Fitting a nanobody to an FHA domain

A tyrosine on one of the target's loops meets three residues of the starting nanobody, and the aspartate beside it meets three as well. The target is an FHA domain-containing protein from a Chloroflexota bacterium. All structures and outcomes here are computed predictions, with no assay behind them.

Target: MDTFSTRHMDIQDSGSAMPDHLPPLESDQHILLVFTEQNQHIQFSLDHQMVLGRRCPDNSQPPDVDLATFGAYPAGVSRRHCVLRREAGKLIVMDLGSSNGTKVNDYRLTPHSPFQIVNGDALWLGRLQAWIYFKA

Starting nanobody: QVQLVESGGGLVQAGGSLRLSCAASGSISSMYAMGWYRQAPGKQREVVATSYLGGRLMYADSVKGRFTISRDNDKNTVDLQMNNLKPEDTADYYCRAVRRLSPTSIDEYWGQGTQVTVSS

A model of the two together, with the target as the first chain:
């Protein structure tokens, strides 16, 4: 495989039924988001931090992980919605002042305040929901 | 199937305390989450407190420092100690249990609720 053609983020096709098991994580650095309503998932490498959001045509400050293919715009996802960050073996999310907010499970996050995610939590960007998985 | 039964609601003066208890008909030791929710008349149901498997506790901002959730796996109960109660805490309080069936699938159970009224 040509290593320079490998993207640090891959979107996997929704053409197959979601398995009973999660797809294996490609490395200890990878985060898996599973969008059950969209029957899709995405893995990306996270060694420090990545901004999640939706790309805007004016492209002034795009997110690191573009969620547009998961219906981000009608779900109320901001262009730079939240950030995921690794700290001392923990996964942290922080809302970046998004228009419709970020939730973990049923808890709405205070903007700009770090919140620890645990494996299998539901992450909501506006109305877009994903299950989040990673190696601690 | 797990049944949940709440108790301990009632009428209390502002500044007072109540302890709600949720008794489960089966084991709660493997439940992903056990929690309390509330719904005031004409309002949406909102989360109050959650005890997650592994010990993580979460509280709504409006109750932090006043309410304490505790889980007793031996008695299959989840309690909510409510101190310094305010009239805005008046609501029906519901116990919720969540069992994870698979990485992307959960089962949830709700109690019938117990009424808390806080008079000024």
């Amino acid at each position: 495989m040509d290593t320079f053609s490998t993207r640090h983020m891959d979107i996997q096709d929704s053409g197959s039924a979601m398995p009973d098991h999660l797809p294996p994580l490609e490395s200890d650095q990878h985060i898996l988001l599973v969008f059950t309503e969209q029957n899709q998932h995405i893995q990306f490498s996270l060694d420090h931090q990545m901004v999640l959001g939706r790309r805007c045509p004016d492209n002034s400050q795009p997110p690191d992980v573009d969620l547009a293919t998961f219906g981000a715009y009608p779900a109320g996802v901001s262009r730079r919605h939240c950030v995921l960050r690794r700290e001392a073996g923990k996964l942290i999310v922080m809302d970046l002042g998004s228009s419709n907010g970020t939730k973990v499970n049923d808890y709405r996050l205070t903007p700009h305040s770090p919140f620890q995610i645990v494996n299998g939590d539901a992450l909501w960007l506006g109305r877009l929901q994903a299950w989040i998985y990673f190696k601690a | 199937q797990v049944q949940l039964v709440e108790s301990g609601g009632g009428l209390v003066q502002a500044g007072g305390s109540l302890r709600l208890s949720c008794a489960a008909s089966g084991s709660i030791s493997s439940m992903y989450a056990m929690g309390w929710y509330r719904q005031a008349p004409g309002k949406q149901r909102e989360v109050v407190a959650t005890s997650y498997l592994g010990g993580r506790l979460m509280y709504a901002d409006s109750v932090k420092g006043r309410f304490t959730i505790s889980r007793d796996n031996d008695k299959n109960t989840v309690d909510l100690q409510m101190n310094n109660l305010k009239p805005e805490d008046t609501a029906d309080y519901y116990c919720r249990a969540v069992r994870r069936l698979s990485p992307t699938s959960i089962d949830e159970y709700w109690g019938q609720g117990t009424q808390v009224t806080v008079s000024s």

Numbering runs sequentially along each chain, not by an antibody scheme. Mutations are always the binder's, and the starting design is the first running best.

Problem: In CDR1, Y32 hydrogen-bonds to target D121. In CDR2, R56 salt-bridges to D121 and rests against target V118. What do Y32W and R56Y do?

Solution: The design ranks far lower, with no dependable pose. Tyrosine cannot replace arginine's charge, a plausible cause, though tryptophan's bulk may also matter.

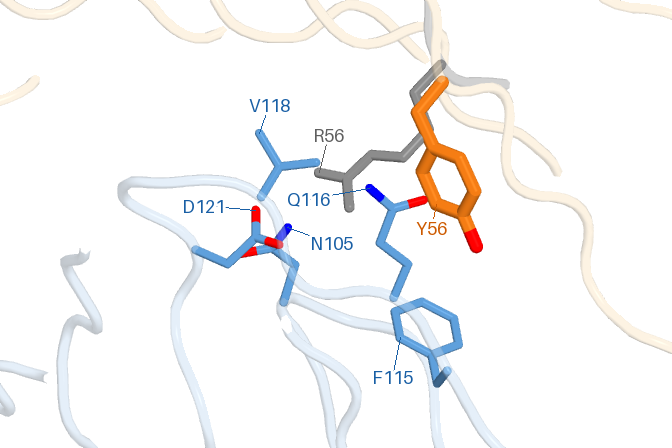
R56Y near target V118 and D121, with the old side chain gray, the new one orange and the target's residues blue. These views use one predicted model apiece and draw its polar contacts as dashes; the discussion ignores those that don't recur across predictions.

Problem: In CDR3, P103 lies against target L22 and Y133, and its backbone hydrogen-bonds to Y133. How does P103T fare alongside Y32L, which removes the hydroxyl bonded to D121?

Solution: It ranks far lower, and its placement is uncertain. Proline's ring may both shape the loop and supply nonpolar contact, but either mutation could be responsible.

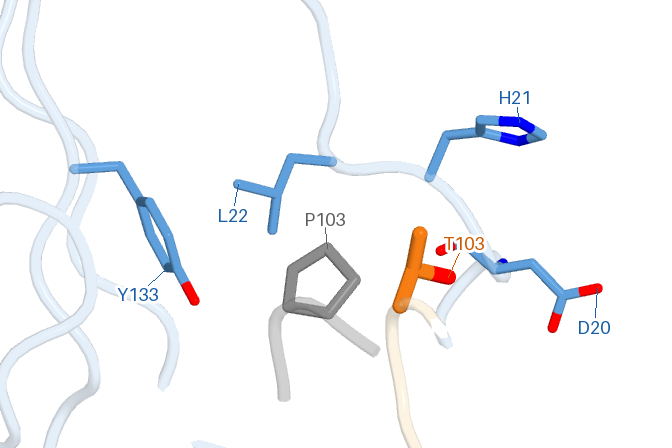
P103T near target L22 and Y133.

Problem: CDR3's T104 sits against target T36 and W131. What if T104V comes with Y32E, again changing a partner of D121?

Solution: This design ranks higher and becomes the running best. V104 keeps both neighbours, adds target V34 and makes a backbone hydrogen bond to W131. Trading a hydroxyl for a methyl probably suits this largely nonpolar patch, though the mutations' effects cannot be separated. E32 has no lasting contact, so the old bond is dispensable here.

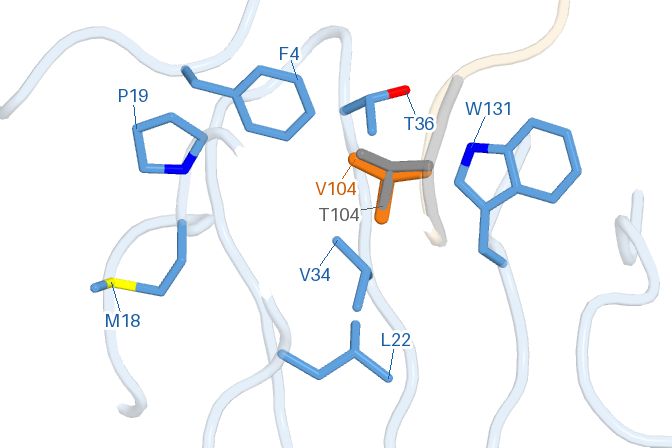
T104V among target V34, T36 and W131.

Problem: CDR2's T50 touches target Y107 and hydrogen-bonds to it twice, once through backbone. What follows from T50I with P103L, at the contact with L22 and Y133?

Solution: The design ranks far lower and lacks a reliable pose. Isoleucine has no hydroxyl and leucine no ring, and either loss might explain it.

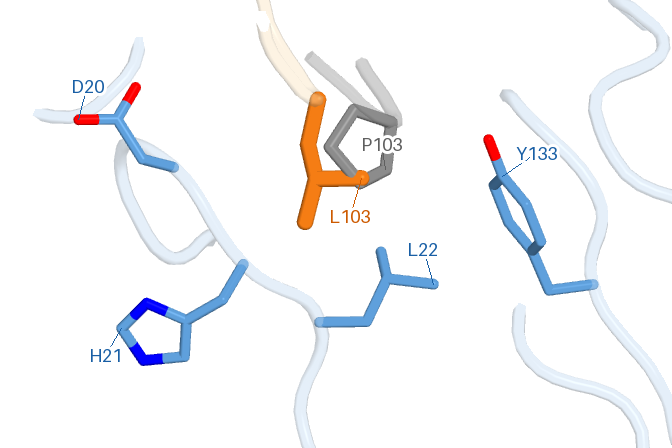
P103L beside target L22 and Y133.

Problem: P103 meets target L22 and Y133, while V104 meets V34, T36 and W131. How do P103G and V104I compare?

Solution: Together they rank far lower, leaving the binding mode unresolved. Glycine may loosen the loop, or isoleucine may crowd the patch.

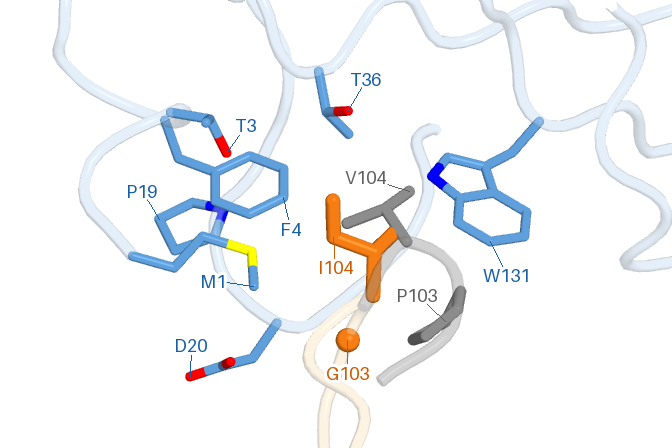
P103G and V104I near target D20, T36 and W131.

Problem: CDR3's R96 salt-bridges to target D106, next to the Y107 that T50 holds. Where do T50S and R96S lead?

Solution: To a design that ranks far lower, without a trustworthy pose. Serine cannot supply the charge at 96, and offers less packing at 50. Both may count.

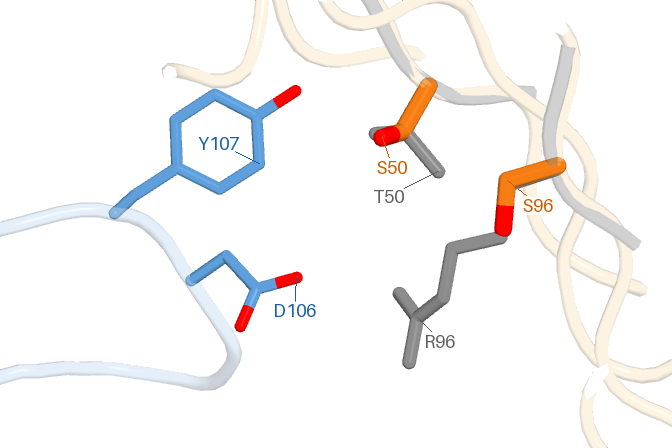
T50S and R96S by target D106 and Y107.

Problem: CDR2's M58 lies against target Y107 and F115, with a backbone hydrogen bond to Y107. CDR3's I106 touches target W131. What about M58I and I106L?

Solution: The pair ranks higher and is carried into the running best. Both positions keep their contacts, and P103 now also touches target D20. The aliphatic replacements may fit the aromatic rings better, but neither can be credited alone.

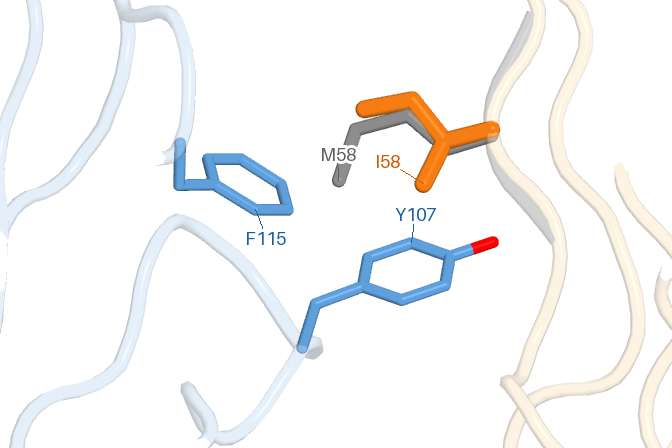
M58I against target Y107 and F115.

Problem: CDR3's R100 rests on target G120 and hydrogen-bonds to its backbone and to Y133. Nearby, the binder's E108 has no stable contact. What do R100T and E108R change?

Solution: This design ranks far lower, with no convincing pose. Threonine is probably too short to bridge G120 and Y133, though the charge reversal at 108 may contribute.

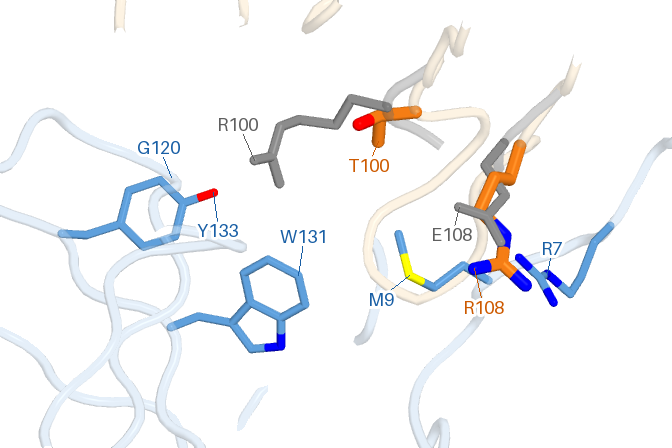
R100T and E108R near target R7, G120 and Y133.

Problem: The binder's L106 touches target W131, while its Y109, also in CDR3, makes no regular contact. How do L106F and Y109S fare?

Solution: They rank far lower, and no pose is well supported. Phenylalanine may be too bulky, or Y109 may help support the loop.

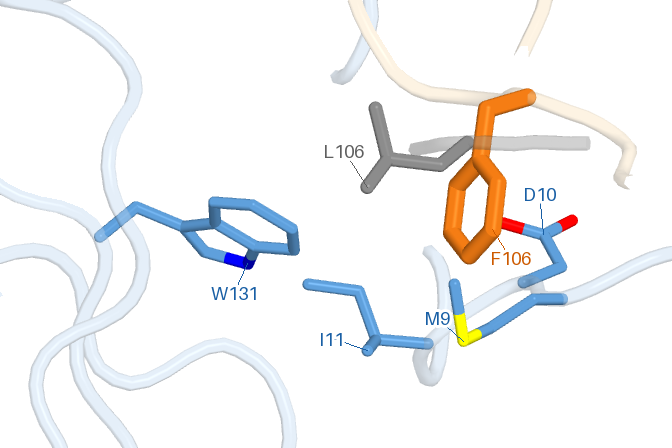
L106F near target M9 and W131.

Problem: What if Y109S is instead paired with L106D, putting a charge at the contact with target W131?

Solution: It too ranks far lower, its position unclear. Aspartate is a poor partner for a ring face, but the shared Y109S could explain both results.

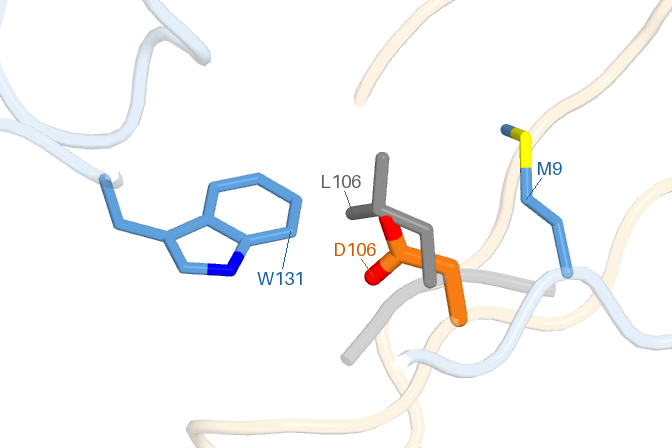
L106D near target M9 and W131.

Problem: CDR2's Y59 only grazes target Y107, and the binder's D107 in CDR3 has no consistent partner. What comes of Y59D and D107E?

Solution: The design ranks about the same, and the running best stands. D59 still grazes Y107, E107 reaches target T3, and P103 loses D20. These peripheral contacts seem to matter little, or to cancel.

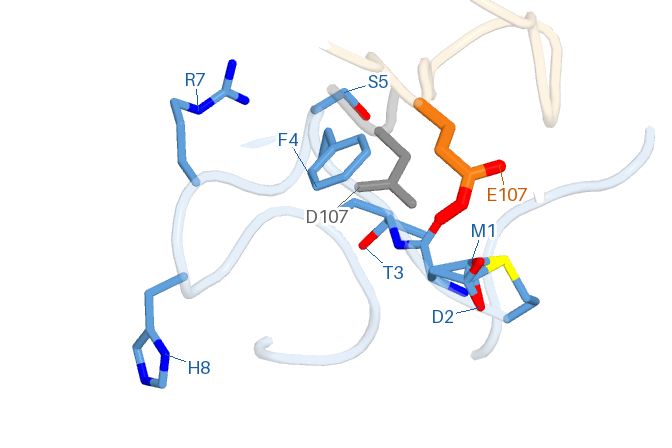
D107E near target T3 and R7.

Problem: I58 meets target Y107 and F115, and R96 pairs with target D106. How does the design respond to I58W and R96H?

Solution: It ranks far lower and cannot be placed with confidence. Tryptophan may overfill the space, while histidine, shorter and mostly neutral, is unlikely to preserve the salt bridge.

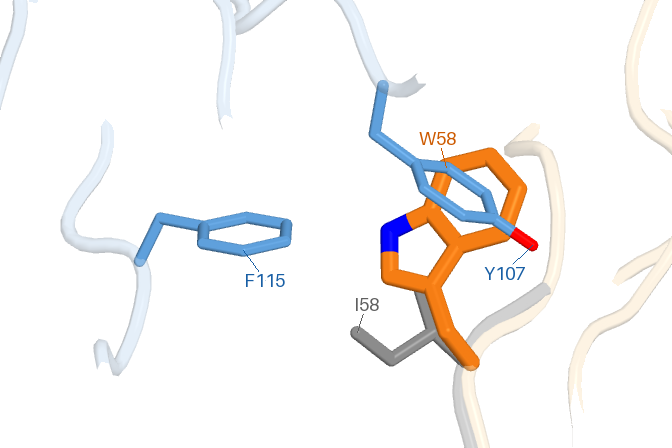
I58W beside target Y107 and F115.

Problem: T50 bonds to target Y107, and CDR3's S105 just brushes target W131. What happens with T50S and S105A?

Solution: The design ranks far lower. The pose moves, and neither new residue holds a contact. Framework V47 loses target D106, and I58 loses its backbone bond to Y107. Since serine retains a hydroxyl, threonine's methyl may matter too, although S105A is not ruled out.

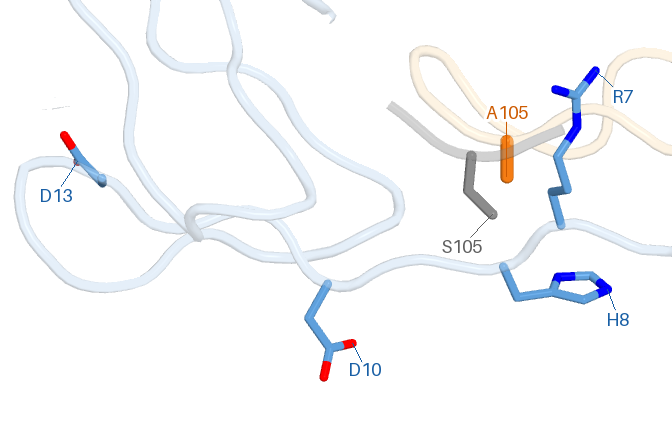
S105A near target R7, H8 and D10.

Problem: CDR2's L53 has no persistent contact, while R96 salt-bridges to target D106. What is the effect of L53I and R96K?

Solution: The result ranks higher and takes over as the running best. K96 keeps the salt bridge and I53 still has no steady partner, so the contacts do not explain the gain. Lysine does retain the charge that serine and histidine lack.

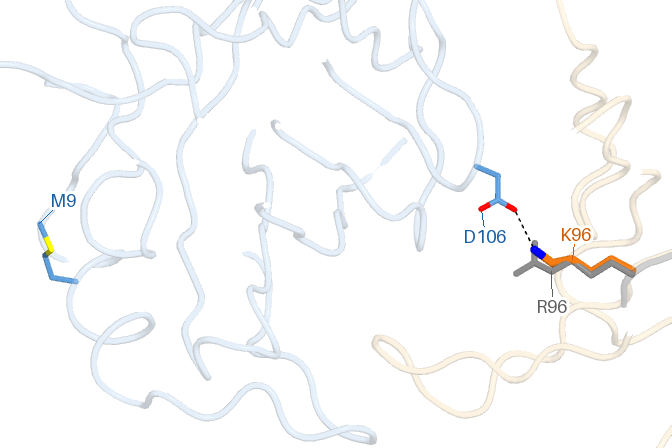
R96K beside target D106.

Problem: I58 contacts target Y107 and F115, and P103 contacts D20, L22 and Y133. How do I58K and P103L rank?

Solution: Far lower, with the pose in doubt. Lysine brings a charge to an aromatic patch, and the proline is lost again. Either may be the cause.

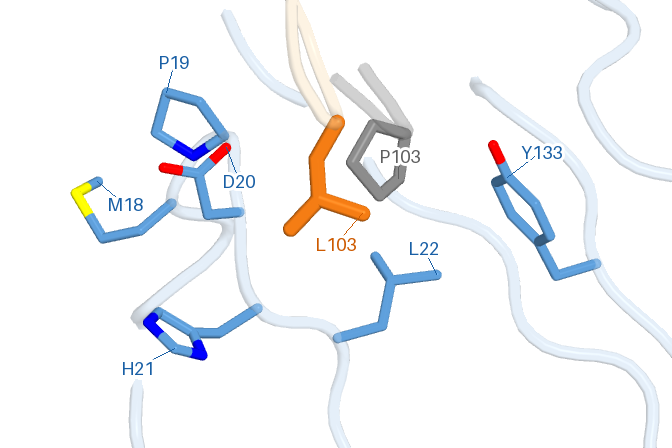
P103L near target D20, L22 and Y133.

The overall best carries Y32E, L53I, M58I, R96K, T104V and I106L. It ranks far higher than the start, with a confidently predicted interface.

Its sequence: QVQLVESGGGLVQAGGSLRLSCAASGSISSMEAMGWYRQAPGKQREVVATSYIGGRLIYADSVKGRFTISRDNDKNTVDLQMNNLKPEDTADYYCKAVRRLSPVSLDEYWGQGTQVTVSS

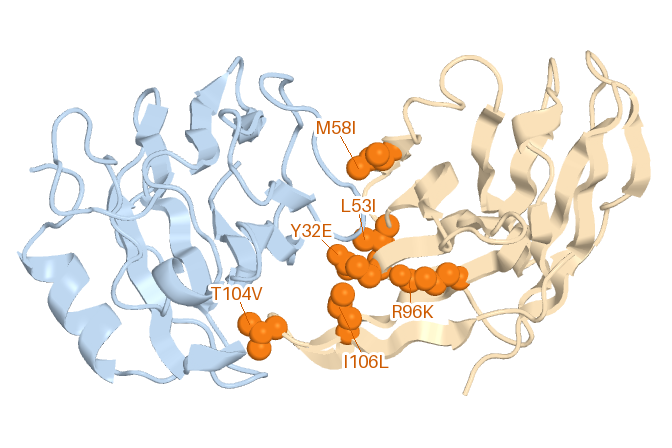
The final complex, with the target pale blue, the binder pale orange and side chains that differ from the start as orange spheres.

Around target D106 and Y107, the predictions favor a positive side chain at binder position 96, threonine at 50 and a moderately sized aliphatic residue at 58, supported by framework Y37 and V47. Binder Y52 bonds to target N105, while arginines at 56 and 100 reach target D121 and G120. Across target L22, V34, W131 and Y133, they favor a compact nonpolar stretch of CDR3: P103, V104 and L106.

They disfavor designs that remove those positive charges, replace P103 or T50, or put bulky rings or charges at binder positions 58 and 106. Because every mutation came with a partner, these preferences remain inferences.